# Side-chain replacements in a minibinder against an archaeal SRPBCC family protein

A tryptophan projecting from a largely hydrophobic helix marked the site on the target, an archaeal SRPBCC family protein. The binder was a three-helix miniprotein of 67 residues. All structures and outcomes described here were computed, and none was verified by measurement.

Target sequence: MPKWEAPPITLRYNGIFDFDGMYAAVMDWAKNYGYKWMEKEWKHKVPSPKGAEQEIGWIIEKKVTDYVFHKIEFTIHTWEMQDVEVESNGKKKTLTTARLYIIINGTLEGDWQRRFTGKFGKMLGDWYYQFVAKKDFEGGQGDVLWYRMWDLHAILKTYFDMQSKRYAYKGYLGEG

Starting binder sequence: SREALRRRAEELALEAGRWESLADFSRYIRRALAEDGYSGEDIELAMRYLRRTMLEAGMSRETLQLN

Backbone model:
Amino acid sequence: MPKWEAPPITLRYNGIFDFDGMYAAVMDWAKNYGYKWMEKEWKHKVPSPKGAEQEIGWIIEKKVTDYVFHKIEFTIHTWEMQDVEVESNGKKKTLTTARLYIIINGTLEGDWQRRFTGKFGKMLGDWYYQFVAKKDFEGGQGDVLWYRMWDLHAILKTYFDMQSKRYAYKGYLGEG
Amino acid sequence: SREALRRRAEELALEAGRWESLADFSRYIRRALAEDGYSGEDIELAMRYLRRTMLEAGMSRETLQLN
Repeated sequence: MPKWEAPPITLRYNGIFDFDGMYAAVMDWAKNYGYKWMEKEWKHKVPSPKGAEQEIGWIIEKKVTDYVFHKIEFTIHTWEMQDVEVESNGKKKTLTTARLYIIINGTLEGDWQRRFTGKFGKMLGDWYYQFVAKKDFEGGQGDVLWYRMWDLHAILKTYFDMQSKRYAYKGYLGEG
Repeated sequence: SREALRRRAEELALEAGRWESLADFSRYIRRALAEDGYSGEDIELAMRYLRRTMLEAGMSRETLQLN
């Protein structure tokens, strides 16, 4: 069974961000591209008064063709997580302050229907991969998976620059 | 067209992958191409293409039952 694991994409951030917006944007992205989105796990603890610690896992997957399967996994870890209230355009909004670490893992799998099984099936499957599927697997759907992992990374970053753009200066100065 | 025939044969090869012998694999593909309306000449062209690529992929001539 052919399988390729993309190099992981990591992202670190410390500051104020729209966690609910980020969460929704990833779910909307999955829906728009026809991926099934699932929360694999969620762990929450409050180890100190500085804020919560969360460990979150998402699985985003799609049967891209009758042969090719995409799997994208998010591992999200937050530390010192707290709600903060900020003001934008005269309205109060609840955002999140935390130290954040995200890993995006992508996996490309072939023969997800397990059509090529047994001794003869293995031989046929190797032929099928080499002569029929390989171009689409490596250069087509593999490239798509890689670009989509970076697309998700770019979407996440739009939710992290909020402190440096419109909230940081107003919130910081307004506290005085 | 020849390209369309080749693509159809490749799609059918994925479906036929569950069969445990070359004879059953081949019979499945031939039947499906006939049901699609392809001529016997076209069907044999497609099967020759598949067997040639199987040789190029390293399947033995004994496995493919070839001279």

In the starting design, which was the first lead, binder residues Ala13, Leu50, Thr53, Met54 and Ala57 surrounded that tryptophan, Trp127. The binder's first helix also reached the target loops bearing Tyr67 and Arg115, while its second helix met Phe120 and Leu124 of the target.

## E56K

The E56K variant was predicted to bind the target about as well as the current lead and was not retained. Glutamate and lysine at this third-helix position both lay against target Phe131, suggesting that the contact used the side chain's aliphatic stem and depended little on charge.

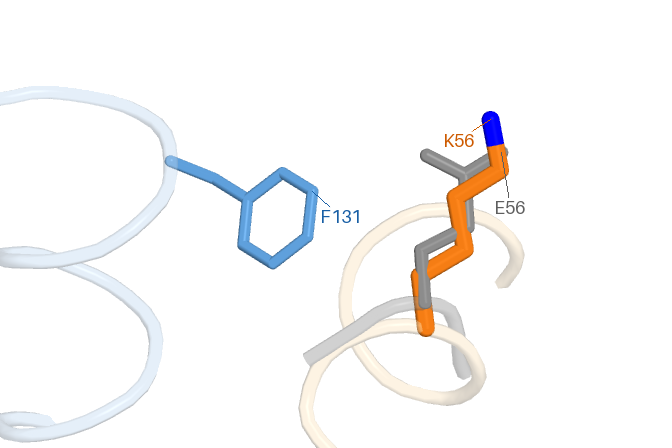
E56K beside target Phe131, with the old side chain in gray, the new one in orange and the target's residues in blue. These views use one predicted model apiece and draw its polar contacts as dashes; the discussion ignores those that don't recur across predictions.

## L14F, A16L and E20Y

The computed effect of L14F, A16L and E20Y, judged against the current lead, was a reduction in binding. In the binder's first helix, Leu14 had rested on target Asp66, Tyr67, Phe116 and Tyr128. In the following loop, Ala16 had made no consistent contact and Glu20 had grazed target Phe120. The variant could not be placed reliably, and the loss could not be assigned to any one replacement.

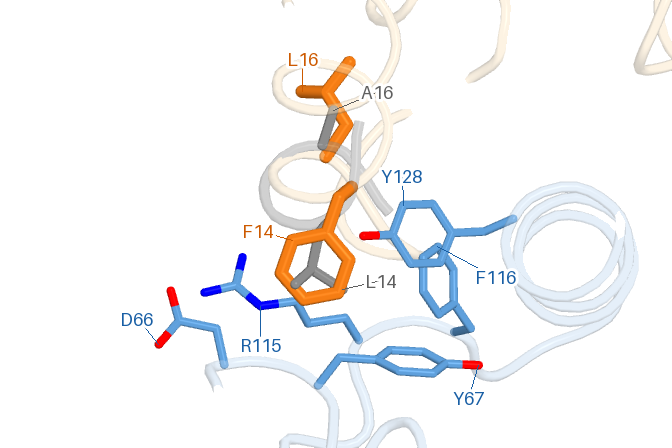
L14F and A16L with target Asp66, Tyr67, Arg115, Phe116 and Tyr128.

## L14F, E15W and E56L

Compared with the current lead, L14F, E15W and E56L gave equivalent predicted binding and were not kept. Binder Phe14 preserved the leucine's contacts and added target Arg115. Its neighbor Trp15 kept the backbone hydrogen bond to Arg115 while leaning on that residue and Asp66, and binder Leu56 still met target Phe131. The extra contacts brought no net benefit, although phenylalanine at position 14 was tolerated in this combination.

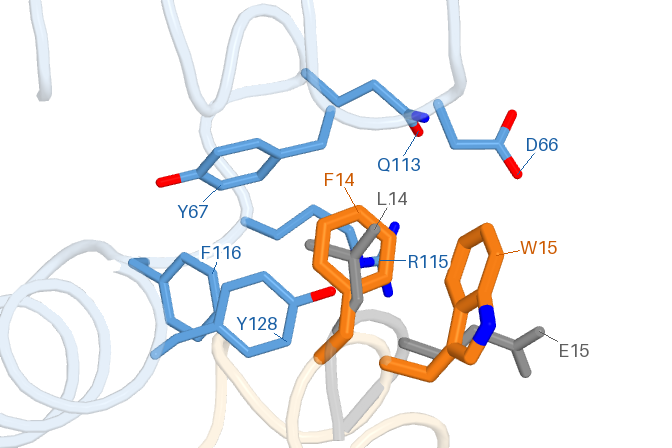
L14F and E15W with target Asp66, Tyr67, Gln113, Arg115, Phe116 and Tyr128.

## E10L

With E10L, recognition of the target was expected to deteriorate relative to the current lead. Glu10, in the binder's first helix, had touched target Val132. Leucine would ordinarily suit a valine, but the variant had no dependable bound arrangement, and the contacts did not explain why.

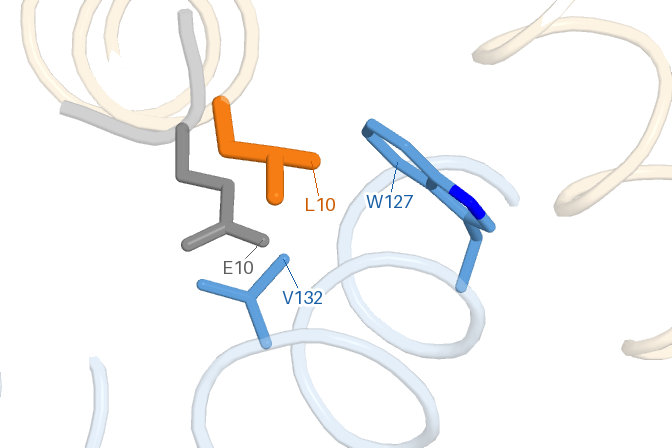
E10L near target Trp127 and Val132.

## T53S

The replacement modeled here was T53S, and it appeared to leave binding unaffected, so the current lead stood. Like threonine, serine in the third helix hydrogen-bonded to target Trp127 and contacted Phe131. Both carry a hydroxyl close to the backbone, so threonine's methyl group seemed dispensable.

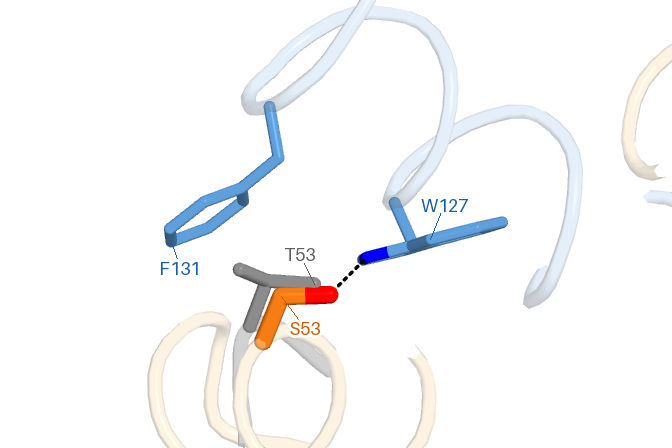
T53S beside target Trp127 and Phe131.

## E20Q, M54R and A57I

The variant with E20Q, M54R and A57I was predicted to bind worse than the current lead, and its position on the target was uncertain. Binder Glu20 had been peripheral, whereas Met54 had lain against target Trp127, and Ala57 against Trp127 and Phe131. A charge or a bulkier, branched side chain may have disturbed this nonpolar face of the third helix, but neither was tested alone.

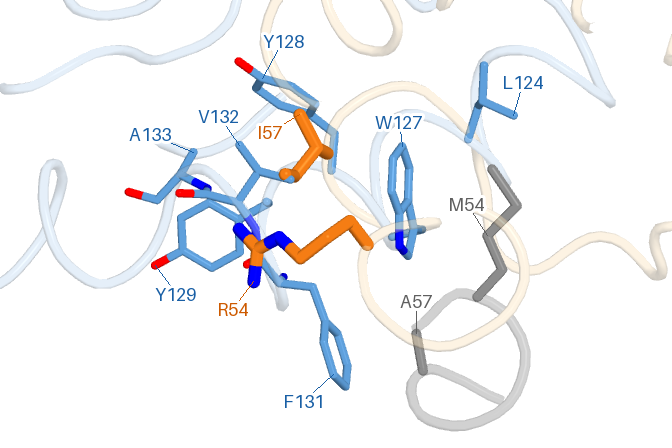
M54R and A57I, laid onto the earlier design's pose, near target Leu124, Trp127 and Phe131.

## L50Y

The predicted effect of L50Y was weaker binding than that of the current lead. Leu50, in the binder's third helix, had flanked target Trp127, and no convincing complex emerged with tyrosine. Its larger, rigid ring and polar hydroxyl possibly fitted poorly beside the indole.

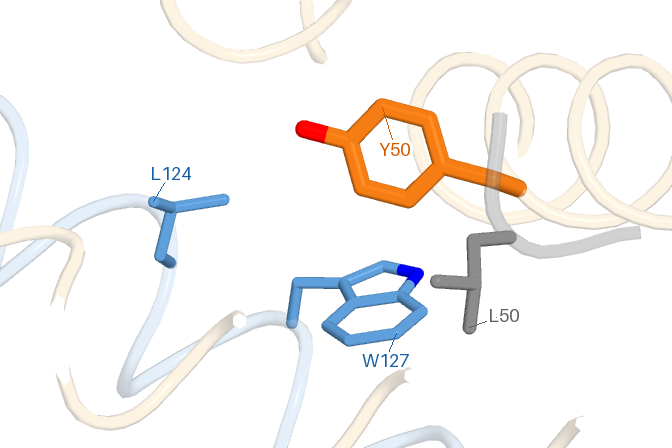
L50Y with target Leu124 and Trp127.

## M59V

Set against the current lead, M59V came out worse in computed binding. Met59 had extended from the loop after the binder's third helix to target Met123 and Leu124. The shorter valine may have been unable to span that distance, although the variant's placement was too uncertain to tell.

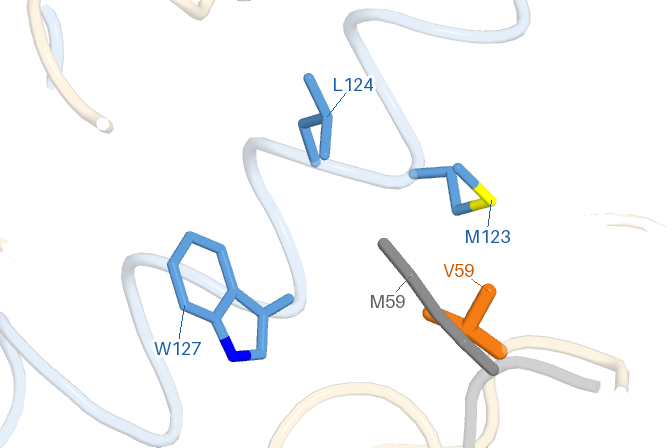
M59V with target Met123, Leu124 and Trp127.

## L14W, L50M and T53W

Once L14W, L50M and T53W were made, predicted recognition fell below that of the current lead, leaving no well-defined binding mode. Binder Leu14 had sat among target residues including Tyr67, Phe116 and Tyr128, while Leu50 and Thr53 had bordered target Trp127. Crowding by either new tryptophan, or loss of the hydroxyl at position 53, was a plausible but unproven cause.

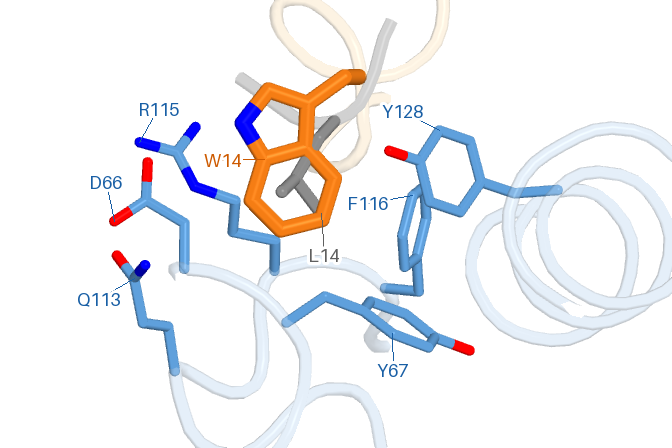
L14W with target Asp66, Tyr67, Gln113, Arg115, Phe116 and Tyr128.

## T53N

When T53N was modeled, it appeared to impair binding relative to the current lead, and the new contacts could not be established. Since serine had been tolerated, polarity alone seemed insufficient. Asparagine's longer amide may not have reproduced the hydroxyl's hydrogen bond to target Trp127.

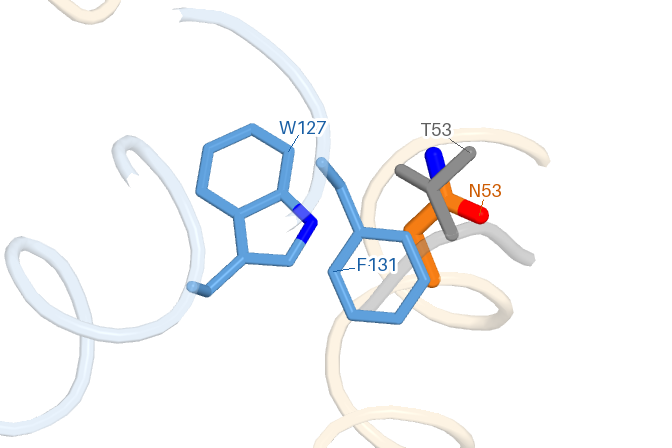
T53N beside target Trp127 and Phe131.

## E10D, E56A and M59G

The design carrying E10D, E56A and M59G was predicted to bind worse than the current lead and could not be positioned with confidence. The replacements shortened side chains that had met target Val132 (position 10), Phe131 (position 56), and Met123 and Leu124 (position 59). Removing the methionine probably contributed, given the M59V result, but the effects were not separated.

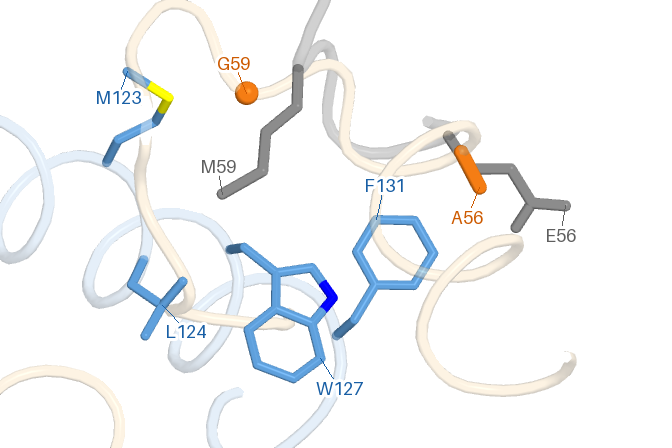
M59G and E56A, laid onto the earlier design's pose, with target Met123, Leu124, Trp127 and Phe131.

## E10N, S21N and L22Y

The effect of E10N, S21N and L22Y on predicted binding was a large improvement, and this design became the current lead. Binder Asn10 still met target Val132, loop residue Asn21 only brushed target Phe120 as serine had, and Tyr22 took the leucine's place against Phe120. Elsewhere, binder Phe25 gained contact with Phe120 and Thr53 settled against Trp127, while Ala13 lost target Tyr128.

Aromatic rings from the second helix gathering around Phe120 offered one explanation, but no design isolated L22Y from its companions.

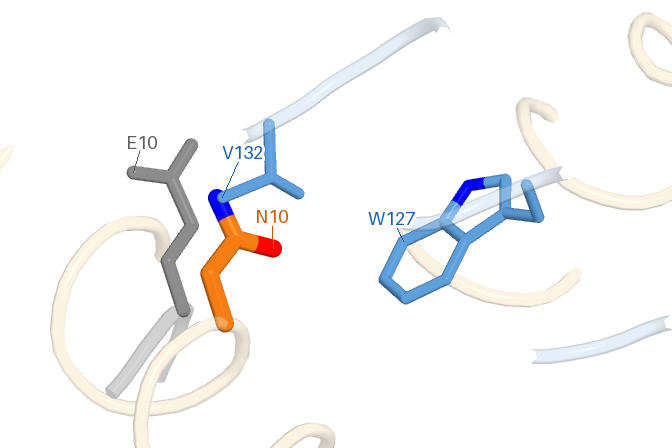
E10N near target Trp127 and Val132.

## R18P

Against the current lead, R18P gave far better computed binding and was carried forward. Arg18, in the loop after the binder's first helix, had shared a backbone-to-backbone hydrogen bond with target Arg115, but had also placed two positive charges close together. Pro18 lacked that bond and only skimmed target Arg114, Arg115 and Thr117.

Binder Leu14 now lay against Arg115 and formed a backbone hydrogen bond to it, and Ala13 regained target Tyr128. Binder Thr53 lost its added packing against Trp127, and Thr63 left target Met123. Relief of charge repulsion, perhaps aided by a stiffer loop, probably outweighed these losses.

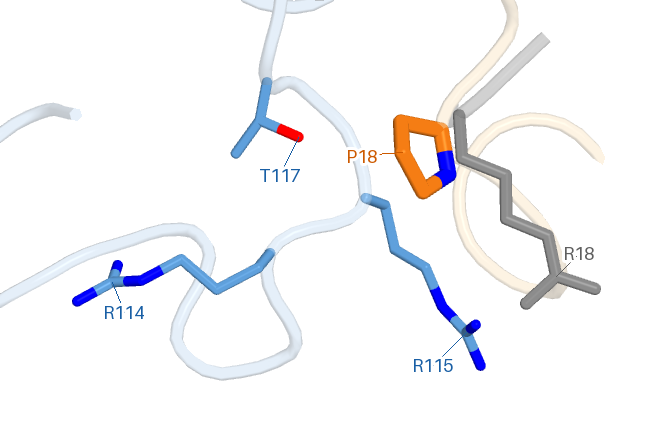
R18P with target Arg114, Arg115 and Thr117.

## E15K, E20D and F25Q

With E15K, E20D and F25Q, recognition was expected to deteriorate sharply from that of the current lead. Binder Lys15 kept the backbone hydrogen bond to target Arg115, and Asp20 stayed at the edge of target Phe120. Gln25, in the second helix, retained target Leu124 but lost Phe120. The Arg115 backbone bond made by binder Leu14 gave way to one from Gly17, Met59 shifted from Leu124 to Phe120, and Ala13 lost Tyr128.

A polar amide in a hydrophobic patch, a positive charge near Arg115 and the shorter acid at position 20 could each have contributed.

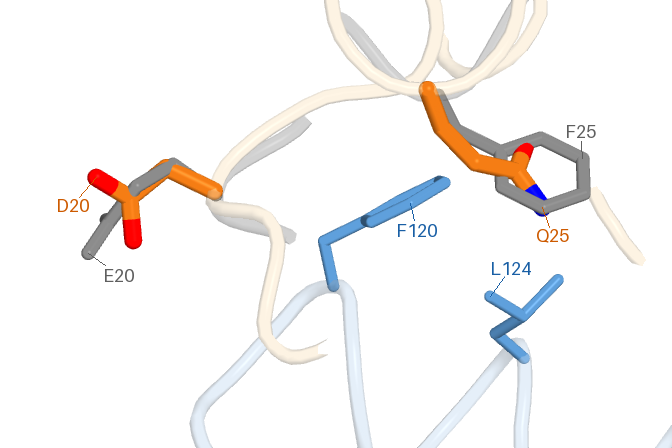
F25Q and E20D with target Phe120 and Leu124.

## E20Y

Modeled alone, E20Y appeared to impair binding severely, and the current lead was kept. Tyrosine, like glutamate, made only glancing contact with target Phe120. Binder Trp19 gained target Leu124, but Ala13 lost target Tyr128 and Leu14 lost its backbone bond to Arg115. The direct contact did not explain the decline, which may have reflected a rearranged loop or the loss of negative charge.

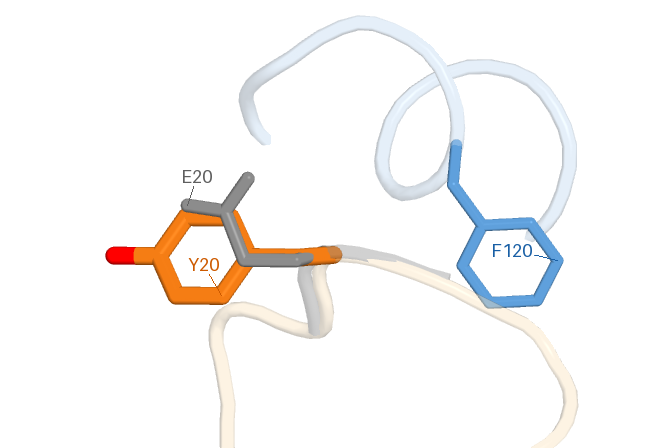
E20Y beside target Phe120.

## The design with E10N, R18P, S21N and L22Y

The best design overall carried E10N, R18P, S21N and L22Y. It was predicted to bind far better than the starting design, with a confidently modeled interface.

Final binder sequence: SREALRRRANELALEAGPWENYADFSRYIRRALAEDGYSGEDIELAMRYLRRTMLEAGMSRETLQLN

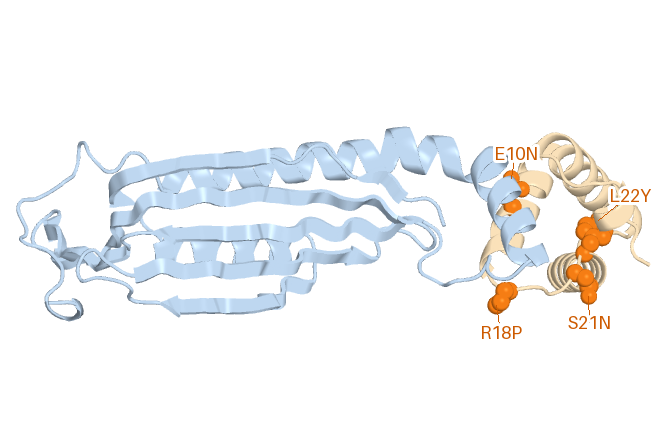
The whole final complex, with the target in pale blue, the binder in pale orange and the side chains that differ from the start as orange spheres.

The predictions favored a nonpolar surround for target Trp127, formed by binder Ala13, Leu50, Met54 and Ala57, with a small hydroxyl side chain at position 53 for hydrogen bonding. They favored methionine at position 59 against target Met123 and Leu124, and a combination that set binder Tyr22 and Phe25 against target Phe120. Near target Arg115, they preferred proline to arginine at position 18, with backbone hydrogen bonds coming from positions 14 and 15. Position 14 accommodated leucine or, in one combination, phenylalanine, and position 56 accepted glutamate, lysine or leucine. The best design had polar asparagine at position 10 and kept glutamate at position 20.

Individually, the predictions disfavored leucine at binder position 10, tyrosine at 20 or 50, asparagine at 53 and valine at 59. Less certainly, because they appeared only in combinations, a charge at 54, added bulk at 57, a polar side chain at 25 and a positive charge at 15 were also choices to avoid.